Mutating a nanobody against a DUF192 domain-containing protein

Target, a DUF192 domain-containing protein from unclassified Bacillota (possibly one domain of it): MIWSTLVKPYPLNIFLIDDRGLEYLVATKVMIATKEQDRMNGLIGIEELPSYYGMLLYPCNAIHMRGVKFPIDVVYMDMNMQVVRVVRHINPGLTDEGHKNAYYTLELPADTIGFNPISMRMVYK

Starting nanobody (VHH): DVQLQASGGGSVQAGGSLRLSCVASQNISSFNAMGWYRQVPGSQRERVALIIFGVPEYAGSVEGRFTISRDNAKNSIYLQMNNLKPEDSAVYYCRAGNYGSYWGQGTQVTVSS

Modelled complex:
């Protein structure tokens, strides 16, 4: 994998947790993009995103796939880490308008989200 | 409604060290974002250091010299500043919350040649 030109992945376990407290693990290695240039670059320059890898963008409420070479799942979360929108399997070259209340965006390999995550909350360990 | 109180500023010679502290009025263990910003008169505040989801990040100009940390038991966020340079002189502000919703008052850092 070629990470020398991108934000390095950090070992961080990301779960989505439902209102009953059940945890769904979605990532174990996470790139965290908080600087404007890193958010704009996103996943550009990566050939694939391995299982349980992700990119967490902050602040971020919308994405585009211009220059990204593979499909992803996108999870938009508000200030409280609550999921407000999910887009599954968005293909290269598309854009998504996101959600007006989103502040955090989590990008995952396509088809990682196999459940309805709306109103679940992101937690990390 | 969360109050953040920053302290630890002062005057120091170039090459010296200072430690800034920021004490929150409530438990910080649930905060996902904590950081330090600085501002010189006439400029916008710039982010110096950030802990987000437990991961520290630094501005390039301070990397290797500054260390951000937190102590949940003391509801405190720290900035250890080593090998200070005159260009580090600024008012330093702490910021915290899930999106950094709360700001502390500034503490002045002055580094002499």
């Amino acid at each position: 994998m070629i990470w020398s030109t991108l934000v390095k992945p950090y070992p961080l376990n990301i779960f989505l947790i439902d209102d009953r407290g059940l945890e769904y693990l979605v990532a174990t290695k996470v790139m965290i993009a908080t600087k404007e240039q890193d958010r704009m670059n996103g996943l550009i320059g990566i050939e694939e995103l391995p299982s349980y890898y992700g990119m967490l963008l902050y602040p971020c409420n919308a994405i585009h796939m211009r220059g990204v070479k593979f499909p992803i799942d996108v999870v938009y979360m508000d200030m409280n880490m609550q999921v407000v929108r999910v887009v599954r399997h968005i293909n290269p070259g598309l854009t998504d308008e996101g959600h007006k209340n989103a502040y955090y965006t989590l990008e995952l390999p396509a088809d990682t989200i196999g459940f309805n995550p709306i109103s679940m909350r992101m937690v990390y360990k | 409604d969360v109050q953040l109180q920053a302290s630890g500023g002062g005057s120091v010679q170039a090459g010296g060290s200072l430690r800034l502290s920021c004490v929150a009025s409530q438990n910080i263990s649930s905060f996902n974002a904590m950081g330090w910003y600085r501002q010189v008169p006439g400029s916008q505040r710039e982010r110096v250091a950030l802990i987000i989801f437990g991961v520290p990040e630094y501005a390039g100009s301070v990397e290797g010299r500054f260390t951000i940390s937190r102590d949940n038991a003391k509801n405190s966020i720290y900035l250890q500043m080593n090998n200070l340079k005159p260009e580090d002189s600024a008012v330093y502000y702490c910021r915290a919350g899930n999106y950094g919703s709360y700001w502390g008052q500034g503490t002045q850092v002055t580094v002499s040649s």

The site is a largely hydrophobic stretch of the target's strands, including Y10, L12, I14, I32, L56, Y58, M81, Y104, M122 and Y124, bordered by loop residues T34, K35, M79 and N80. The nanobody initially meets it with CDR2 and CDR3, plus N32 in CDR1 and R47 in the framework. Numbering runs sequentially along each chain and follows no antibody scheme.

All structures and binding outcomes here are computed predictions, not experimental measurements. Each candidate is built on the working design, meaning the best so far, and compared with it. Mutations are always in the nanobody.

The first candidate is F53L, in CDR2, where the phenylalanine rests against target L56, M81, Y104, M122 and Y124. It ranks better and becomes the working design. Leucine gives up target Y104, keeps the rest and adds L12 and I32, while nanobody L50 picks up target Y58. An aliphatic side chain of leucine's length and shape probably fits this hydrophobic patch better than a flat ring.

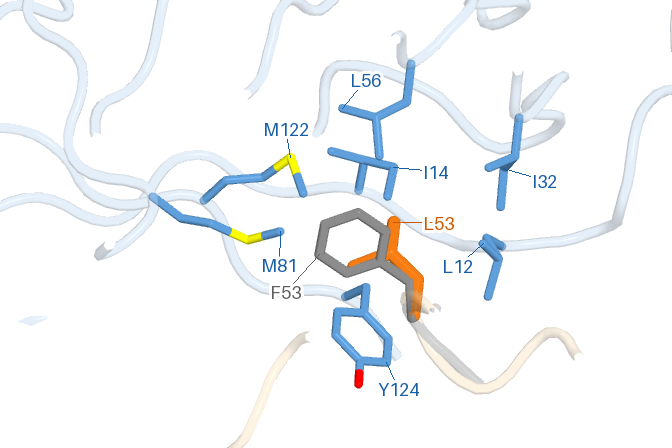
F53L among target L12, I32, L56, M81, M122 and Y124, with the old side chain gray, the new one orange and target residues blue. The close-ups each come from a single predicted structure, whose polar contacts are dashed; the discussion ignores those that don't recur across predictions.

Next is E57D + G97I. E57 in CDR2 touches and hydrogen-bonds to target T34, while G97 in CDR3 has no stable contact. The pair is predicted to bind far more weakly, and no reliable pose emerges. Aspartate's shorter reach may matter, or the bulk added at 97, but the two cannot be separated here.

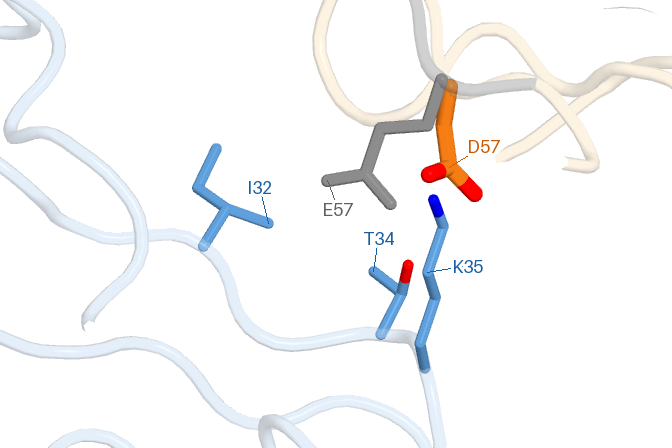
E57D overlaid on the earlier pose, near target I32, T34 and K35.

L50I alters a CDR2 leucine lying against target T34 and Y58. The predicted loss is large, and the nanobody has no dependable placement. Since the two residues are isomers, shape is the likely cause: isoleucine branches right beside the backbone and may crowd its neighbors.

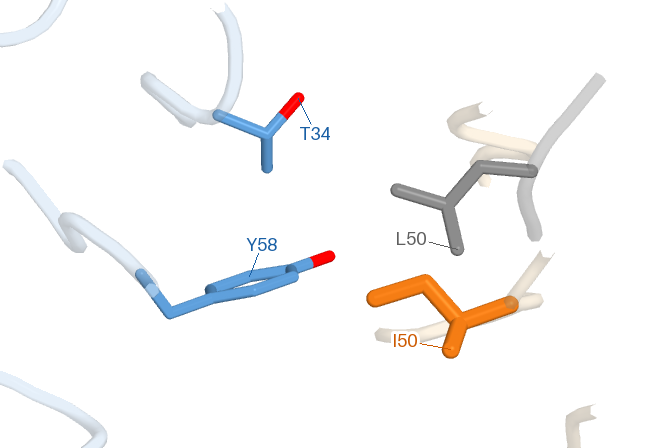
L50I beside target T34 and Y58.

N98V replaces a CDR3 asparagine that hydrogen-bonds to target N80 and, through its backbone, to target Y104. This candidate underperforms in silico. Its binding geometry is uncertain, but valine has no side-chain donor or acceptor, so losing the bond to N80 is a plausible cost.

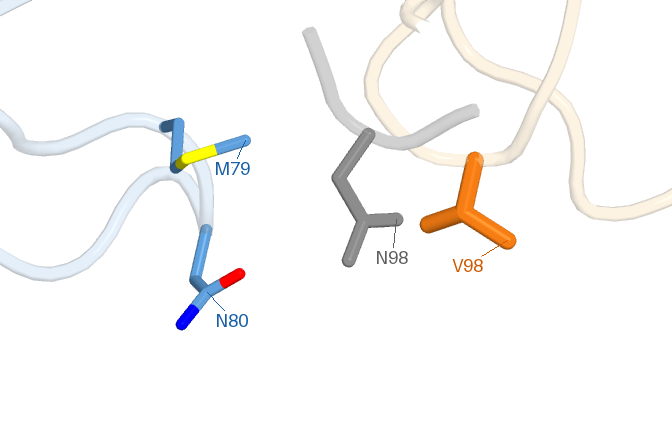
N98V near target M79 and N80.

With A33Y, the change falls on a CDR1 alanine that only grazes target Y58 and Y104. The calculation strongly disfavors it and finds no convincing complex. There is probably too little room for a tyrosine, a reminder that light contact need not mean empty space.

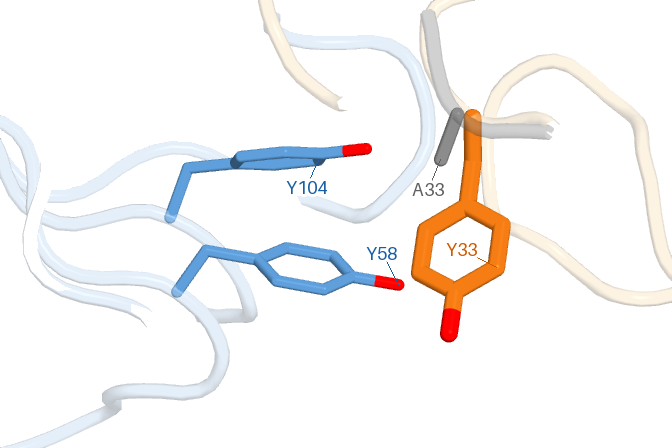
A33Y superimposed on the earlier pose, with target Y58 and Y104.

Then comes I52L + R95F + G97I. I52 in CDR2 leans on target Y58, and neither R95 nor G97 in CDR3 holds a steady contact. The result is a large predicted gain, and all three mutations enter the working design. The pose shifts: L52 meets target L56, I97 settles against target N80, M81 and Y104, and F95 still has no lasting contact.

Elsewhere, nanobody N32 gains a hydrogen bond to the target's M122 backbone, framework Y37 gains one to target Y58, and E57 reaches target I32. Lost are the contacts of nanobody L50 with target T34 and of Y99 with target M79, along with the N98 backbone bond to target Y104. Filling space at 97 is an attractive explanation, but no single mutation can take the credit, and G97I was also in the disfavored pair with E57D.

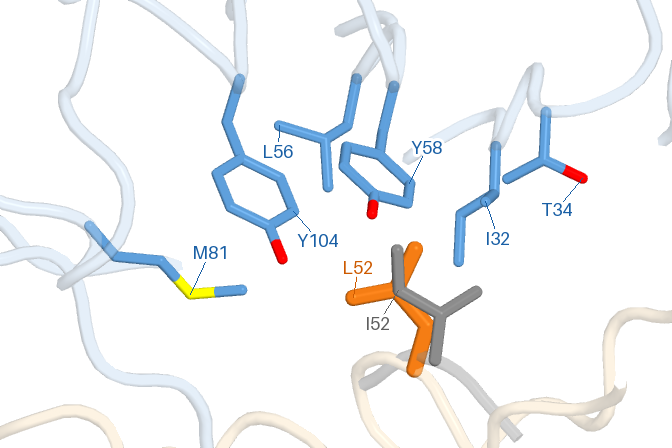
I52L with target I32, T34, L56, Y58, M81 and Y104.

I97L + Y99G changes two CDR3 residues, the isoleucine against target N80, M81 and Y104 and the tyrosine that now lies on target R121. It outperforms the working design in silico and replaces it. L97 keeps the same partners, G99 merely brushes target N80 and R121, and nanobody S101 loses a hydrogen bond to the target's M79 backbone. The contacts do not explain the gain, though a better leucine fit or a more flexible loop could contribute.

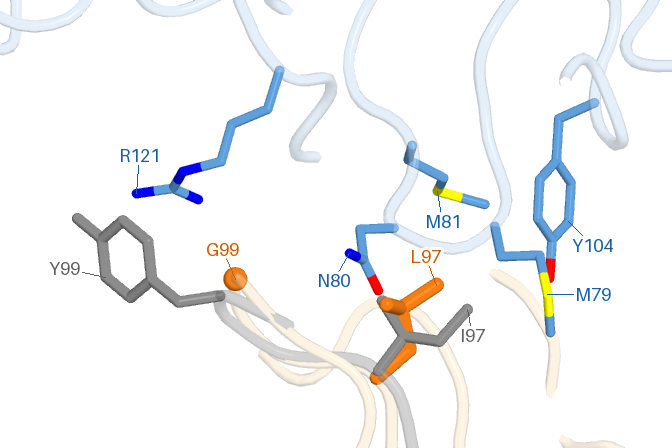
I97L + Y99G near target M79, N80, M81, Y104 and R121.

L52I + L53F restores two starting residues. At this stage L52 only skims target I32, T34, L56, M81 and Y104, while L53 sits against target L12, I32, L56, M122 and Y124. The candidate ranks far worse. I52 contacts target Y58 and M81, F53 gains I14 and M81 but loses I32, and nanobody Y37 loses its bond to target Y58. Extra contacts evidently need not mean a better fit, and these may come from sitting less comfortably on the site.

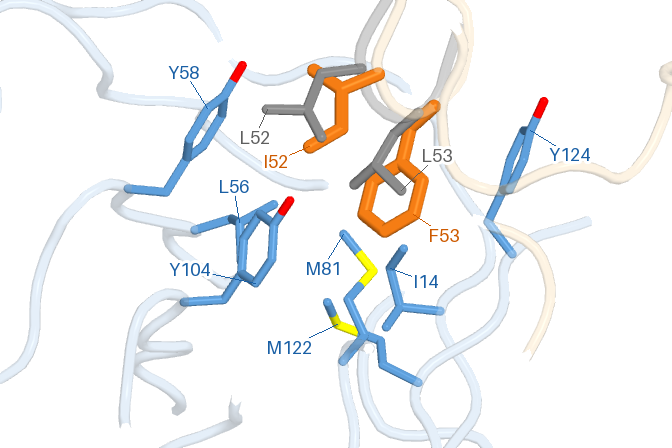
L52I + L53F with target I14, L56, Y58, M81, Y104, M122 and Y124.

L53K puts lysine in place of the leucine nestled among target L12, I32, L56, M122 and Y124. Predicted binding is much weaker, with no trustworthy pose. Burying a charge among these hydrophobic side chains would likely cost water interactions that nothing replaces.

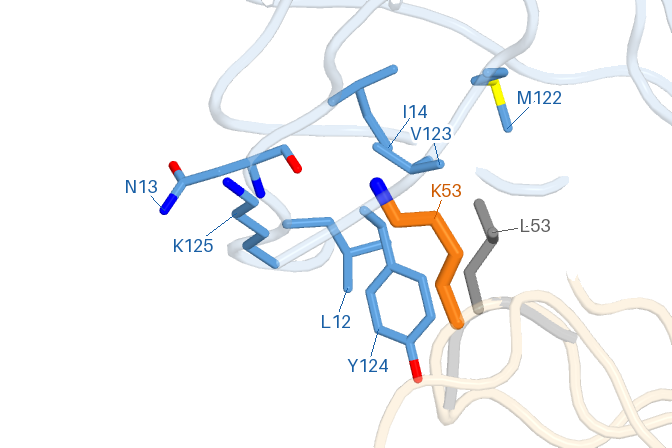
L53K laid onto the earlier pose, near target L12, I14, M122 and Y124.

S29I + N32A + L52H spans CDR1 and CDR2. S29 grazes target Y124, N32 touches target M81 and bonds to the M122 backbone, and L52 lightly meets the patch around target L56. The combination is heavily disfavored by the calculation, and its placement is unresolved. Alanine cannot make a side-chain hydrogen bond and histidine brings polarity to a greasy spot, but any of the three could be responsible.

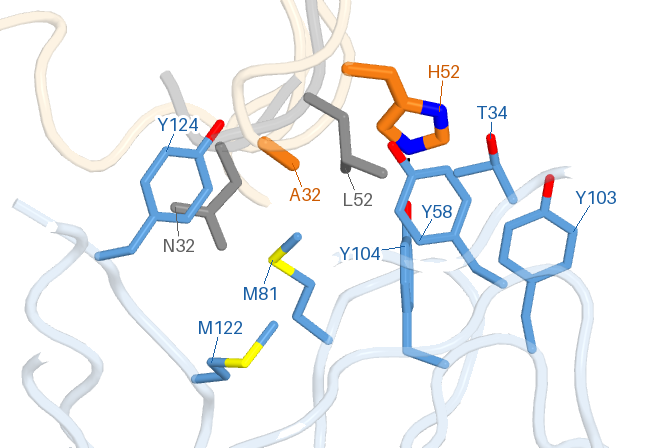
N32A and L52H with target T34, Y58, M81, Y104, M122 and Y124.

In F31V + N32Q + L53Y, the old residues are a CDR1 phenylalanine just reaching target Y124, the asparagine bonded to the target's M122 backbone, and the leucine in the patch around target L12 and L56. This ranks far worse and yields no reliable structure. Glutamine may be too long for that bond and tyrosine too bulky and polar for the patch, though neither is tested alone.

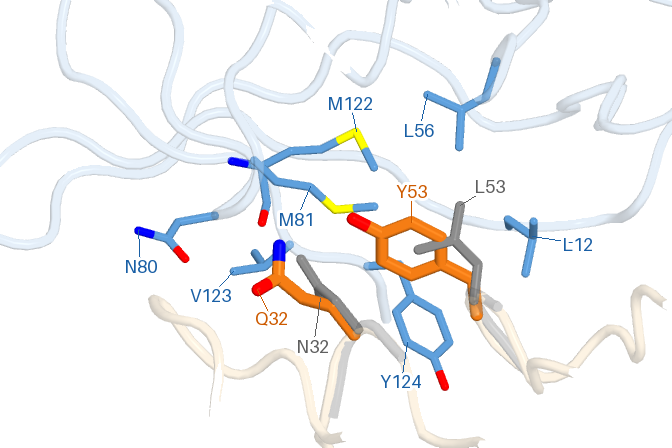
N32Q and L53Y overlaid on the earlier pose, with target L12, L56, M81, M122 and Y124.

L97K swaps out the leucine resting on target N80, M81 and Y104. It underperforms badly in silico, leaving no clear binding mode. As at 53, the likely trouble is a charged group where a nonpolar one covered hydrophobic surface.

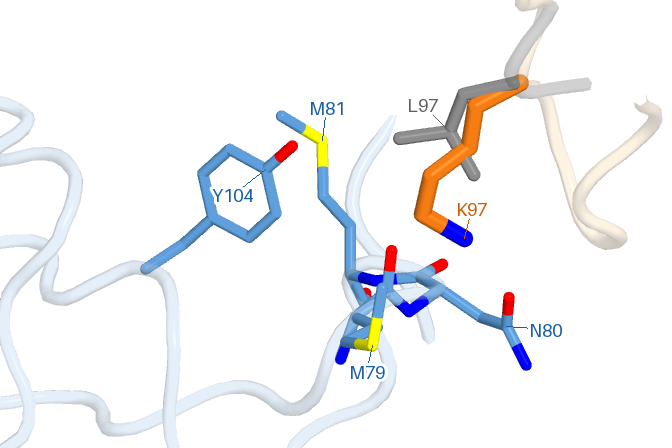
L97K placed on the earlier pose, beside target M79, N80, M81 and Y104.

L52Q changes only the leucine in glancing contact with target I32, T34, L56, M81 and Y104. A large predicted loss follows, and the complex cannot be modeled with confidence. Even with so little direct contact, this position seems to sit in nonpolar surroundings that suit an amide poorly.

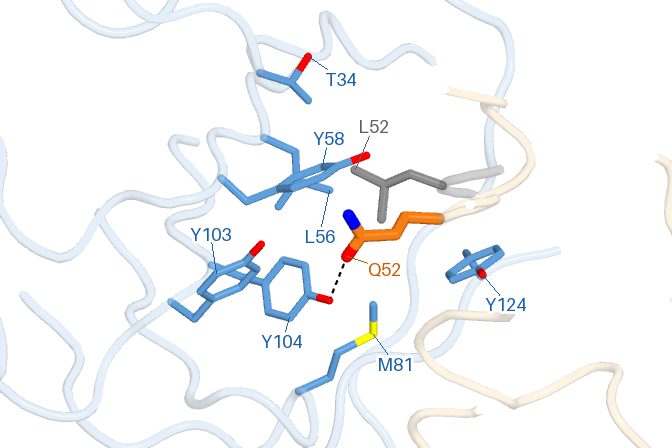
L52Q near target T34, L56, Y58, M81 and Y104.

L53F + E57D pairs the leucine in the target's L12 and L56 patch with the glutamate that touches target I32 and T34 and hydrogen-bonds to T34. It is predicted to bind far more weakly. F53 again adds target I14 and M81, and D57 keeps the T34 bond, but both lose I32. Nanobody Y37 switches its bond from target Y58 to Y103, and L52 presses on target Y58 and M81. The resemblance to L52I + L53F suggests that the ring disturbs the fit, leaving aspartate's share unclear.

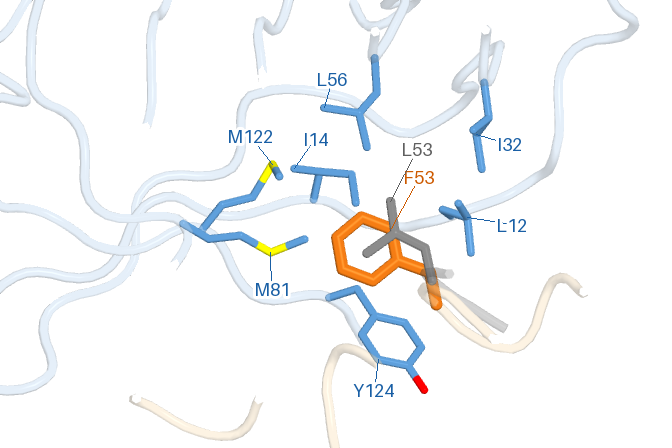
L53F with target L12, I14, I32, L56, M81, M122 and Y124.

L53F + G54W changes that same leucine and the neighboring glycine, which lies at the edge of target Y124. The calculation disfavors it by a wide margin and settles on no firm pose. Two adjacent aromatics may overfill the space, and the CDR2 turn may need glycine's backbone freedom.

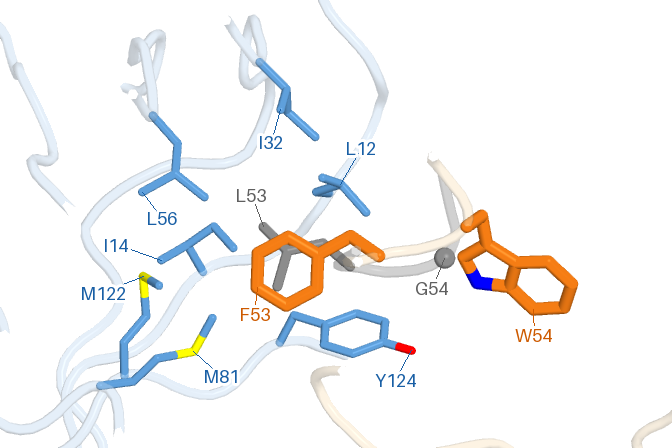
L53F + G54W near target L12, I32, L56, M122 and Y124.

L53V shortens the side chain that spans target L12, I32, L56, M122 and Y124. It ranks much worse, without a credible pose. Valine is hydrophobic but probably too short to reach across the patch, so greasiness alone seems insufficient.

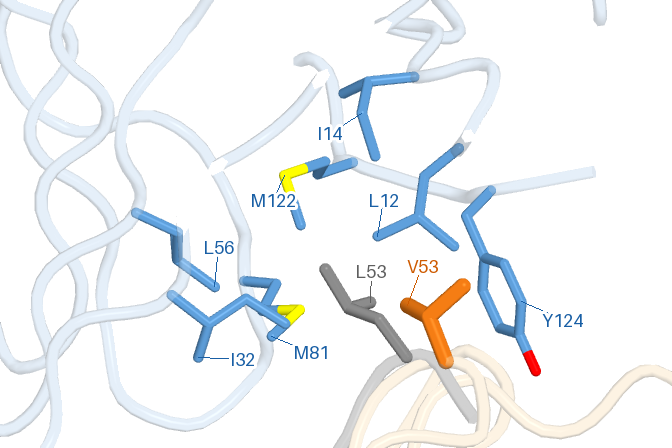
L53V superimposed on the earlier pose, among target L12, I32, L56, M122 and Y124.

F95R + L97V + G100N lies wholly in CDR3. F95 has no steady contact, L97 covers target N80, M81 and Y104, and G100 brushes target N80. The predicted loss is large. R95 bonds to the target's M79 backbone, the G99 backbone bonds to target Q82, L52 meets target Y58, and N100 still only brushes N80. V97 retains just target N80, so the new contacts may fail to repay the lost cover over M81 and Y104, although that mutation is not isolated.

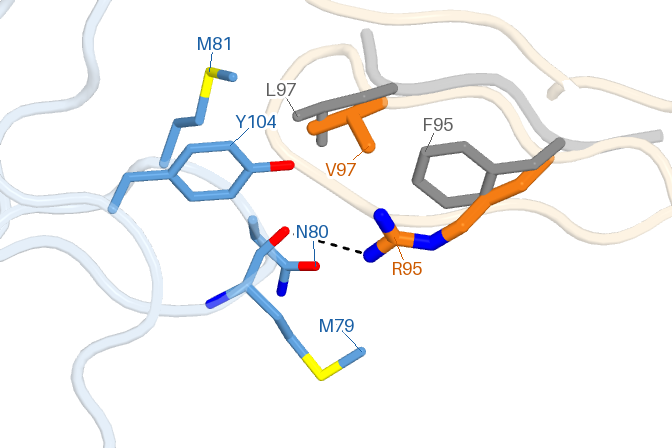
F95R and L97V beside target M79, N80, M81 and Y104.

L52I + G54Y involves two light CDR2 contacts, the leucine near target L56 and M81 and the glycine near target Y124. It strongly underperforms in silico, and no pose is well supported. Branching beside the backbone at 52 or a ring at 54 could each distort the loop.

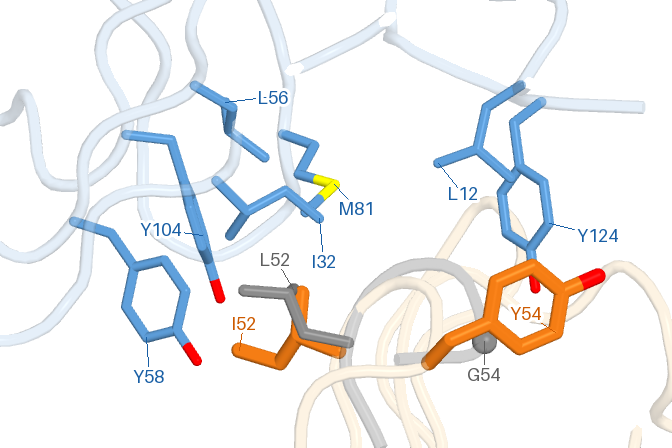
L52I + G54Y with target L12, I32, L56, Y58, M81 and Y124.

L97P introduces proline where leucine lies against target N80, M81 and Y104. The prediction is for much weaker binding. P97 only skims target Y58, M79 and Y104. Nanobody R47 and L50 regain target T34 and L52 gains I32, but Y37 loses its bond to target Y58, E57 loses I32, and framework E63 loses a salt bridge with target K35. Proline probably both leaves the patch uncovered and constrains CDR3, altering how the nanobody sits.

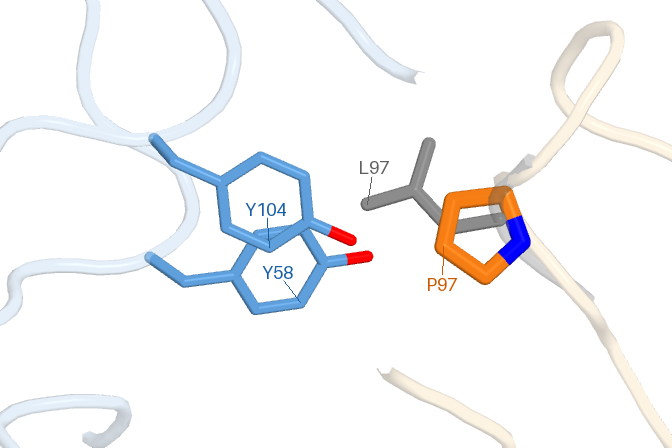
L97P near target Y58 and Y104, with the old nanobody laid onto the new pose.

The best design overall is the one reached with I97L + Y99G. Relative to the start it carries I52L + F53L + R95F + G97L + Y99G, ranks far better and has a confidently predicted interface.

Its sequence: DVQLQASGGGSVQAGGSLRLSCVASQNISSFNAMGWYRQVPGSQRERVALILLGVPEYAGSVEGRFTISRDNAKNSIYLQMNNLKPEDSAVYYCFALNGGSYWGQGTQVTVSS

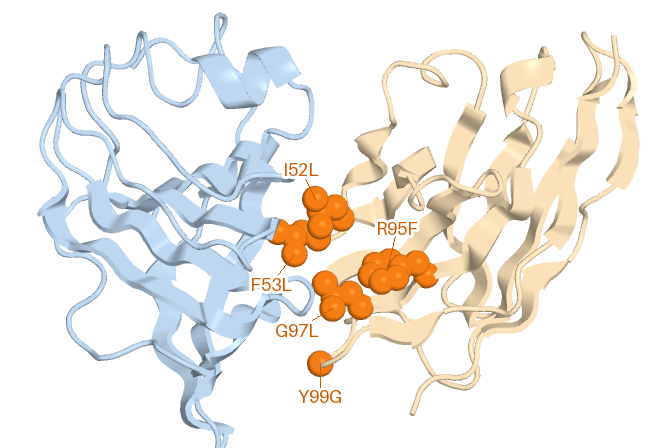
The whole final complex, with the target pale blue, the nanobody pale orange and side chains that differ from the start as orange spheres.

For this target, the predictions favor two medium-sized aliphatic anchors. Leucine at nanobody position 53 fits among target L12, I32, L56, M122 and Y124, and leucine at 97 covers target N80, M81 and Y104. Leucine is also favored at 52, despite its light contacts, and over isoleucine at 50, while V55 lies against target Y10 and I32. Around this core the modeled interface uses polar side chains: nanobody N32 bonds to the target's M122 backbone, Y37 to target Y58, E57 to target T34 and S101 to target N80, and E63 pairs with target K35.

The predictions argue against lysine at either anchor, valine or phenylalanine at 53, proline at 97, glutamine at 52 and tyrosine at 33. Valine at 98 is disfavored too, though tested only before the pose shifted. Aromatics at 54, aspartate at 57 and replacements for N32 appear only in disfavored combinations, so that evidence is weaker. Overall, the calculation favors nonpolar side chains of the right length and branching in the center, with hydrogen bonds and charges around the rim.